Client: The target is a carrier domain-containing protein from Myxococcota, possibly one domain of a longer chain. Carrier domains typically hold their cargo on an arm attached to a conserved serine. The binder is a nanobody, and residues in each chain are numbered sequentially from its first residue.
Target sequence: MEAKAHDAASIQSWCINYVARILDTAPGNINPNVEVERLGLDSSTAVALIMSLEEHLGIELMPELLFEYPTLASISKHLATKLPAAAGGA
Starting nanobody: QVQLQESGGGLVQAGGSLRLSCAASGSVRYVIDADWDRQAPGKQRELVATIKLNGRTEYADSVKGRFTISRDNAKNTVYLQMNSLKPEDTAVYYCNALILLRSRPMDNYWGQGTQVTVSS

The two are predicted to dock like this:
């Protein structure tokens, strides 16, 4: 249940792989410092990313997180500090 | 089951104002994007205003500057403030929303419509 640690790098890598699959491109083509809107995600795809990330991390996420943290890098950094398991170290 | 319910329509004199509401109820996790459309008798349905998840808005040229779309995410409700109303704004107004369900599928829903009648 709380067996795996999540840090900013692992969250970002997961997001990159997810977005690459959605955009049908290689992960190396996904720049995590570009706003997700500019990467080509529409509203439905952006919400799908957040909800899949919610399932992956096991915590409740709000879709509007992308407005405060609009890049994969920034949201990954934020989420790494927010996790209940991260607060306990796991 | 999700339902969208419009309210706030009615009869108003030209130059007046109305505020329409569109409340989403049921298994709603989040209202993602929403539109207001309208249809006058004998005319095609027309997109009036759009609000996106990121808060961006777009308006038909015929209503720009007079209408304002907004949302209250805590209430799962979308609004259309209609000012400086004209007889040509007379129509049934429908809301449409892309909604994230609690069970995770996303889908579009339409309300039943609310009549707006503007008399000269």
């Amino acid at each position: 249940m709380e067996a795996k640690a999540h840090d900013a790098a692992s969250i970002q890598s997961w997001c990159i792989n997810y977005v690459a699959r959605i955009l049908d491109t290689a992960p190396g083509n996904i720049n995590p410092n570009v706003e997700v809107e500019r990467l080509g995600l529409d509203s439905s795809t952006a919400v799908a990313l957040i909800m899949s990330l919610e399932e992956h991390l096991g915590i409740e996420l709000m879709p509007e997180l992308l407005f405060e943290y609009p890049t994969l890098a920034s949201i990954s950094k934020h989420l790494a500090t927010k996790l209940p398991a991260a607060a306990g170290g796991a | 089951q999700v339902q969208l319910q419009e309210s706030g329509g009615g009869l108003v004199q030209a130059g007046g104002s109305l505020r329409l509401s569109c409340a989403a109820s049921g298994s709603v996790r989040y209202v993602i994007d929403a539109d207001w459309d309208r249809q006058a008798p004998g005319k095609q349905r027309e997109l009036v205003a759009t609000i996106k998840l990121n808060g961006r808005t777009e308006y038909a040229d015929s209503v720009k500057g007079r209408f304002t779309i907004s949302r209250d995410n805590a209430k799962n409700t979308v609004y259309l403030q209609m000012n400086s109303l004209k007889p040509e704004d007379t129509a049934v107004y429908y809301c449409n929303a892309l909604i994230l369900l609690r069970s995770r599928p996303m889908d579009n829903y339409w309300g039943q419509g609310t009549q707006v009648t503007v008399s000269s």
What does the site look like?

Consultant: It is a greasy surface edged with acid. On the target, V47, M51, P63, L66 and F67 offer hydrophobic contact, S43 and S44 offer hydroxyls, and E37, D42, E54, E60 and E64 bring negative charge. All of this, structures and binding outcomes alike, is computed rather than measured, and may be wrong.

Client: Start with CDR2. Does the R56->P variant bind the target less well than the working design?

Consultant: No, it is predicted to bind just as well, and the working design stays as it is. R56 forms a salt bridge with the target's E37, whereas P56 has no steady contact. The charges match, but that bridge seems to add little to predicted binding.

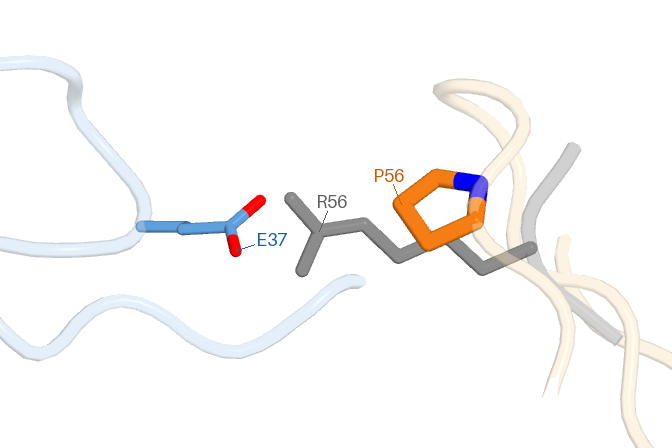
R56->P in close-up, with the old side chain in gray, the new one in orange and the target's E37 in blue. Only one of the repeated predictions is pictured each time, with dashes for its possible hydrogen bonds; only those that persist from model to model count as bonds in the text.

Client: In CDR3, how does the M106->L mutant stack up on binding?

Consultant: Behind the working design, by prediction, so M106 stays. M106 lies against S44, V47 and A48 of the target. With L106, the model settles on no reliable placement, so there are no new contacts to read. Both side chains are hydrophobic, and the contacts don't explain the loss.

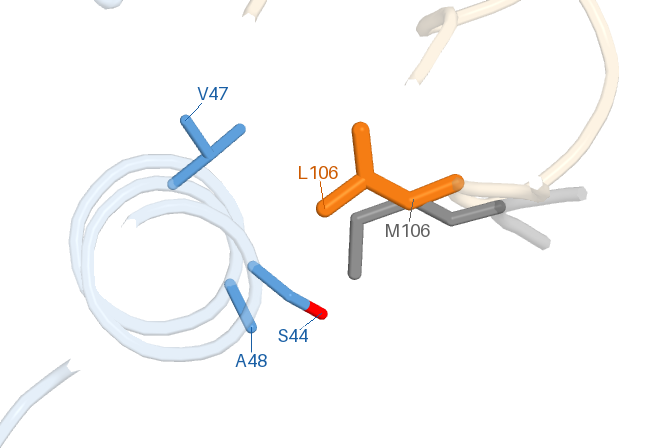
M106->L beside the target's S44, V47 and A48.

Client: Could you give me your best estimate of whether D33->I, in CDR1, strengthens, weakens or preserves binding?

Consultant: It weakens it, and by a large margin in the predictions; D33 is kept. D33 hydrogen-bonds to the target's S43. The I33 mutant has no trustworthy modelled pose. A likely reason is that isoleucine's hydrocarbon side chain cannot replace that polar contact.

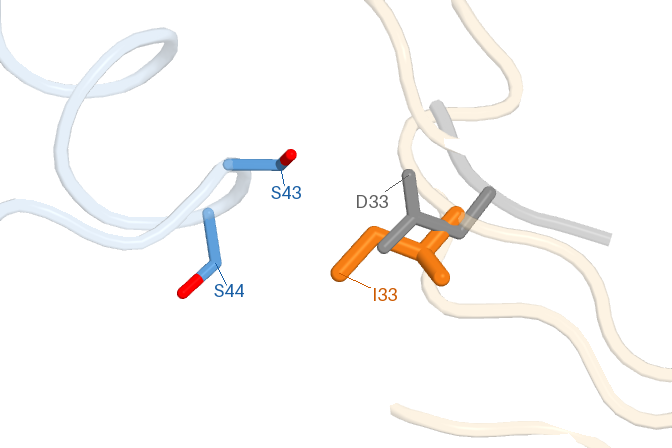
D33->I beside the target's S43 and S44.

Client: Also in CDR1, does R29->P bind less well than the working design?

Consultant: Yes, less well, according to the predictions, and R29 remains. Its side chain makes a salt bridge with the target's E54 and a hydrogen bond to the backbone of L61. The P29 complex isn't modelled with confidence. Proline's side chain has neither charge nor hydrogen-bonding groups, which probably counts against it here.

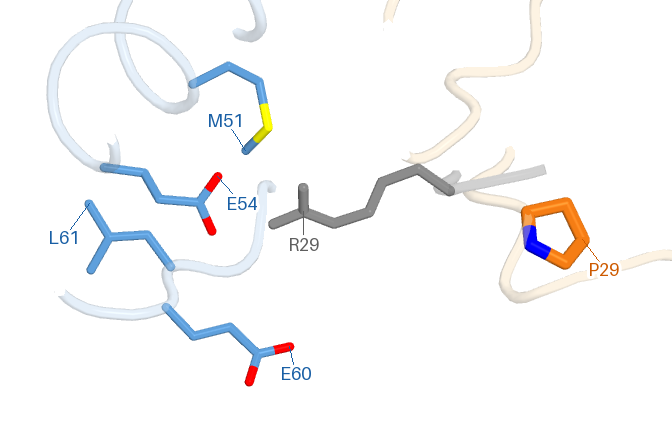
R29->P beside the target's M51, E54, E60 and L61.

Client: How does I32->L, a small change in the same loop, compare with the working design?

Consultant: It is predicted to fall behind, so I32 stays. I32 nestles against the target's S43 and V47, but L32 yields no dependable pose. Leucine is just as greasy and the same size, so neither property accounts for the result, and the contacts don't settle it.

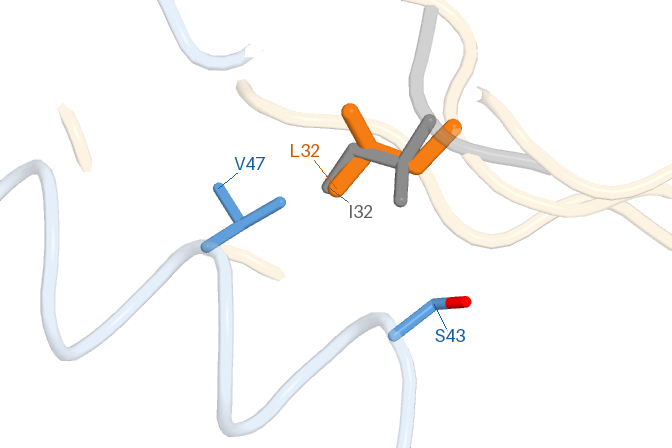
I32->L beside the target's S43 and V47.

Client: Back to CDR2: would you estimate that R56->H strengthens, weakens or preserves binding?

Consultant: Preserves it, by this estimate, though the change is not carried forward. R56 has its salt bridge with the target's E37, while H56 only grazes that residue. Like the proline mutant, this suggests that predicted binding depends little on the bridge.

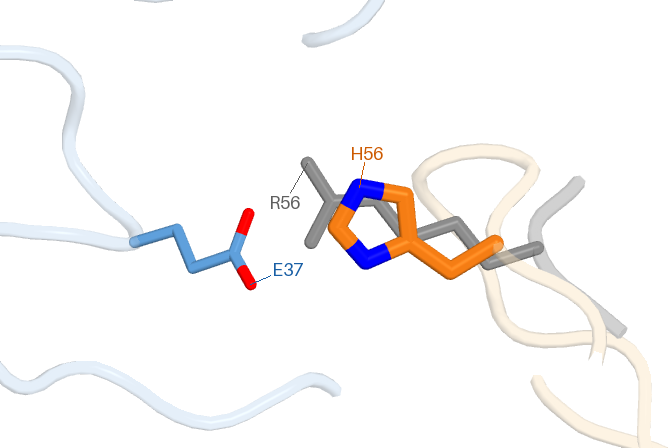
R56->H beside the target's E37.

Client: Does R104->Y, in CDR3, bind the target less well?

Consultant: No, the prediction puts it level, and the working design keeps R104. Arginine and tyrosine both lie against the target's M51. Tyrosine's aromatic ring can plausibly cover that greasy residue as well as arginine's long chain does.

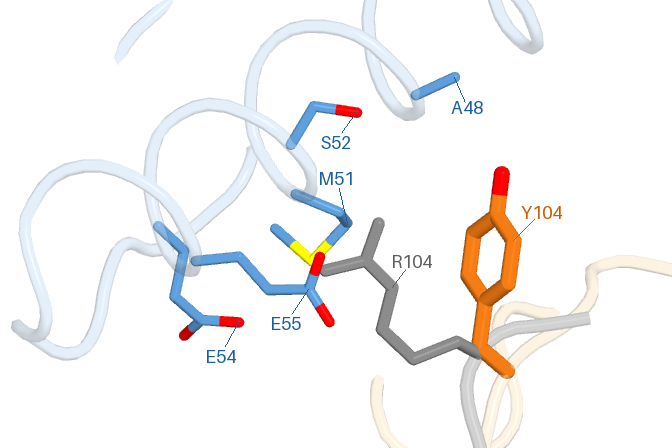
R104->Y beside the target's A48, M51, S52, E54 and E55.

Client: Now a pair in CDR1, R29->I+I32->T. How does it stack up?

Consultant: Far behind the working design, as predicted, and neither change is kept. R29 had its salt bridge to the target's E54 and its hydrogen bond to the L61 backbone; I32 had its packing on S43 and V47. The mutant has no reliable pose. The pair swaps charge for grease at 29 and grease for a polar group at 32, either of which could hurt, and the result can't be divided between them.

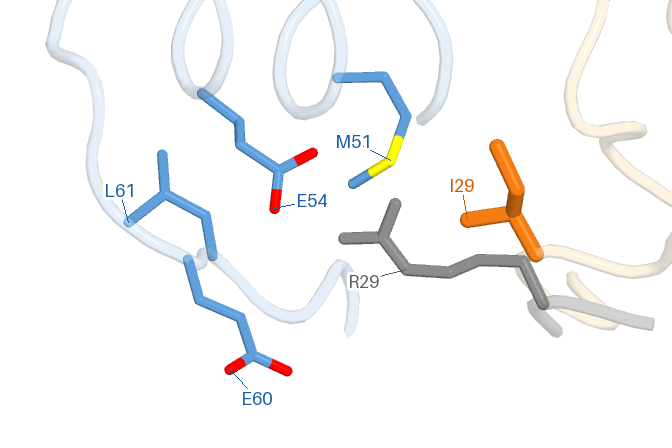
R29->I, from the R29->I+I32->T mutant, beside the target's M51, E54, E60 and L61.

Client: Position 106 again. Does M106->Q strengthen, weaken or preserve binding, at best estimate?

Consultant: Strengthens it, by this estimate, so Q106 enters the working design. M106 touched the target's S44, V47 and A48. Q106 gives up V47 and A48 but hydrogen-bonds to S44, at its side chain and its backbone, while still packing on it. A polar, uncharged side chain seems to suit this serine.

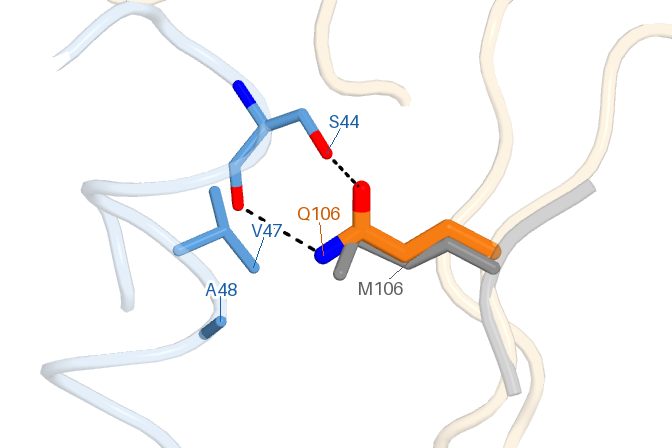
M106->Q beside the target's S44, V47 and A48.

Client: With Q106 in place, does Q106->E bind less well?

Consultant: Yes, far less well in the predictions, and Q106 stays. Its hydrogen bonds and packing at the target's S44 have no confident counterpart in the E106 model. Glutamate is nearly the same size but negatively charged, probably a poor match for an acid-rich site.

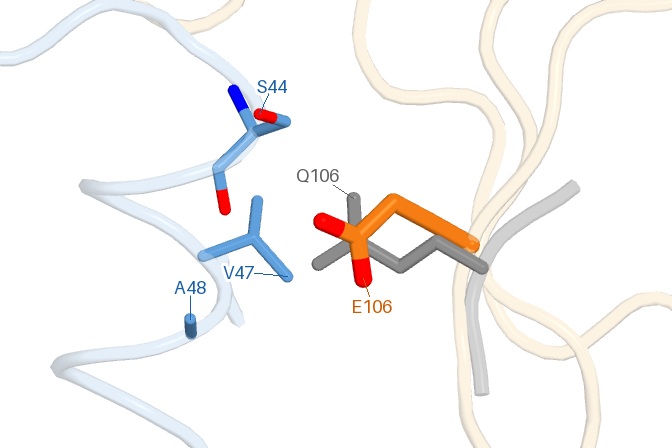
Q106->E beside the target's S44, V47 and A48.

Client: In CDR2, how does N54->F compare with the working design?

Consultant: It comes out ahead in the predictions and becomes the working design. N54 hydrogen-bonded to the target's E37 and packed on F67. F54 instead lies against E37, A46 and L66, and the neighboring L53 gains a hydrogen bond from its own backbone to S43. The large aromatic ring likely makes better use of the greasy surface than a small polar group.

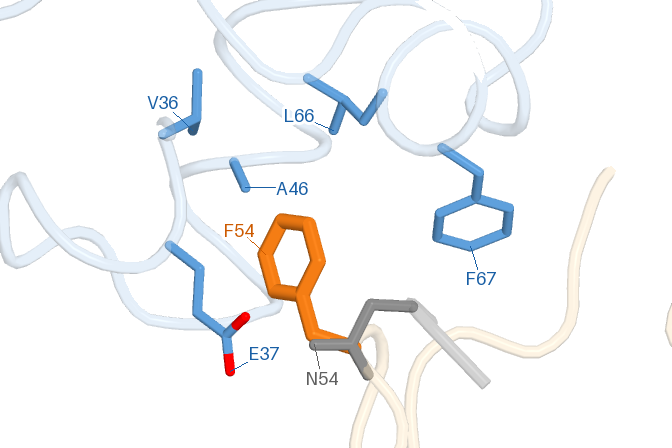
N54->F beside the target's V36, E37, A46, L66 and F67.

Client: Next, L53->R+R104->G, spanning CDR2 and CDR3. Does it strengthen, weaken or preserve binding?

Consultant: It weakens it greatly, by this estimate, and neither change is kept. L53 packs on the target's S43, V47 and F67 and has its backbone hydrogen bond to S43. R104 now packs on M51 and E54 and forms a salt bridge with E54. No convincing pose emerges for the mutant. Placing a charge among greasy contacts and removing a whole side chain are both plausible causes, but they were not tested apart.

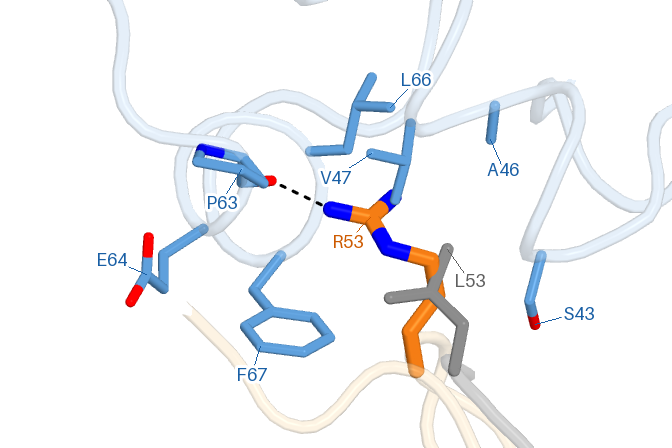
L53->R, from the L53->R+R104->G mutant, beside the target's S43, A46, V47, P63, E64, L66 and F67.

Client: And L53->V alone: does it bind less well?

Consultant: No, it is predicted to bind better, so V53 is carried forward. L53's backbone hydrogen bond to S43 and its contact with F67 are gone. V53 keeps S43 and V47 and adds P63 and L66, while F54 also reaches D42 and S43. The smaller hydrophobic side chain may leave F54 more room.

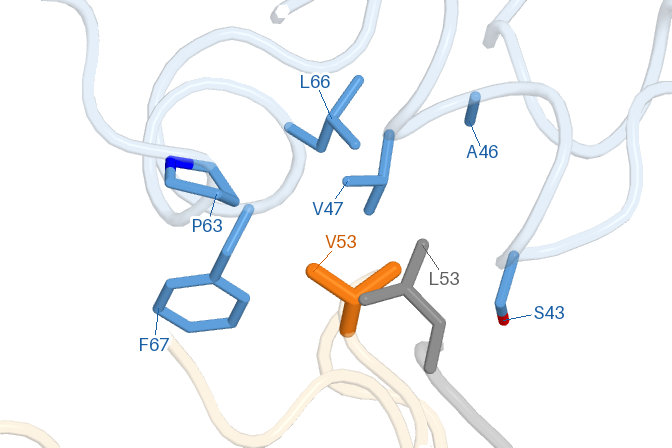
L53->V beside the target's S43, A46, V47, P63, L66 and F67.

Client: How does R29->Y+P105->E, joining CDR1 and CDR3, stack up?

Consultant: Ahead, by prediction, and both changes enter the working design. R29 packed on the target's M51, bridged to E54 and hydrogen-bonded to the L61 backbone. Y29 keeps the M51 and L61 contacts, hydrogen-bonds to E54 and E60, and packs on E60 and M62. Elsewhere, Y30 gains M62 and L100 gains P63. Neither P105 nor E105 has a steady target contact. Tyrosine's mix of ring and hydroxyl suits this mixed surface, but the gain belongs to the pair as tested.

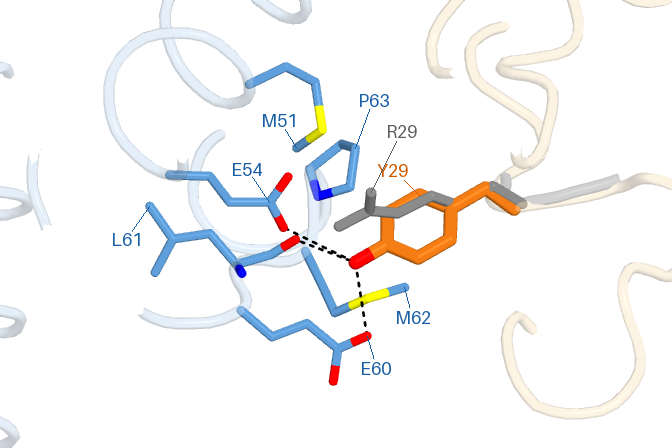
R29->Y, from the R29->Y+P105->E mutant, beside the target's M51, E54, E60, L61, M62 and P63.

Client: What is your best estimate for G55->V, in CDR2: stronger, weaker or preserved binding?

Consultant: Weaker, by this estimate, so G55 stays. G55 has only a faint contact with the target's F67, and V55 packs on it properly. The added contact would suggest a gain, so the contacts do not explain this result.

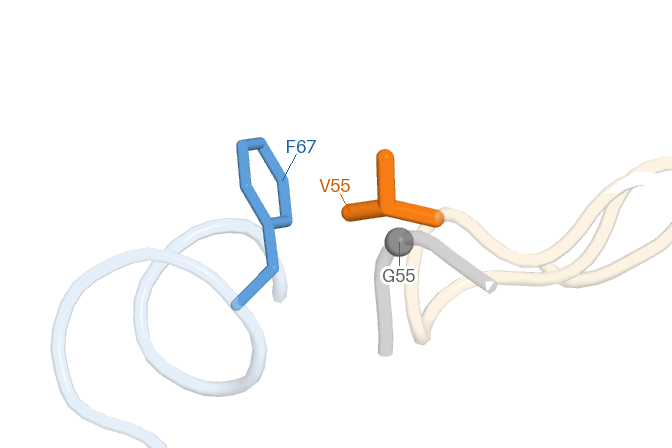
G55->V beside the target's F67.

Client: Does Y30->A, in CDR1, bind less well than the working design?

Consultant: No, the two are predicted to be about level, and Y30 is retained. Y30 packs on the target's M62, P63 and E64; A30 keeps only P63. Y29 picks up P63 and the binder's N73 picks up E64, which may make up for the smaller side chain.

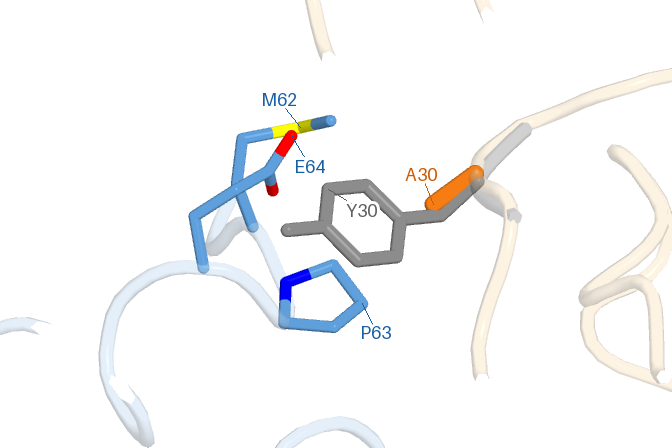
Y30->A beside the target's M62, P63 and E64.

Client: Which design leads at the end?

Consultant: The one carrying R29->Y, L53->V, N54->F, P105->E and M106->Q, predicted to bind far better than the starting nanobody.
Final design: QVQLQESGGGLVQAGGSLRLSCAASGSVYYVIDADWDRQAPGKQRELVATIKVFGRTEYADSVKGRFTISRDNAKNTVYLQMNSLKPEDTAVYYCNALILLRSREQDNYWGQGTQVTVSS

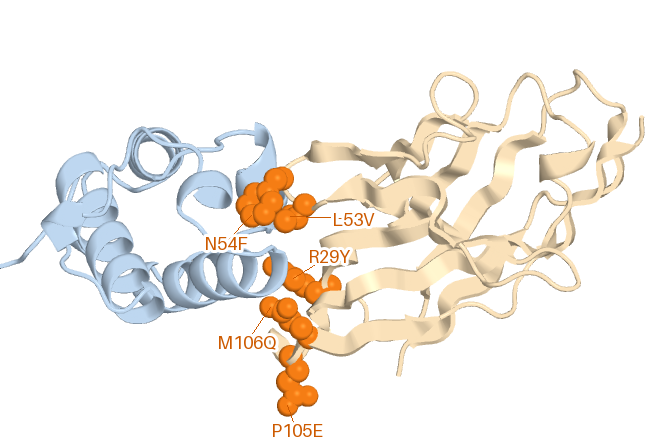
The whole final complex, with the target in pale blue, the binder in pale orange and the side chains that differ from the start as orange spheres.

Client: So what does this target want from a binder?

Consultant: The predictions favor a greasy center with well-placed polar contacts. In CDR2, they favor a large aromatic at 54 and a compact hydrophobic at 53, with glycine kept at 55. In CDR1, they favor isoleucine at 32 over leucine, and aspartate at 33, where it meets S43. Position 29 appears to want a side chain that can hydrogen-bond near E54 and L61; tyrosine looks best, though it was tested only alongside P105->E. In CDR3, 106 favors a neutral polar side chain facing S44: glutamine is predicted to beat methionine, while leucine falls behind methionine and glutamate far behind glutamine.

Positions 30, 56 and 104 look more forgiving: alanine, proline or histidine, and tyrosine, respectively, hold level there. What to avoid is a negative charge at 106, a purely greasy side chain at 33, and proline at 29. Arginine at 53 and glycine at 104 are also doubtful, but they failed together, so the blame can't be assigned.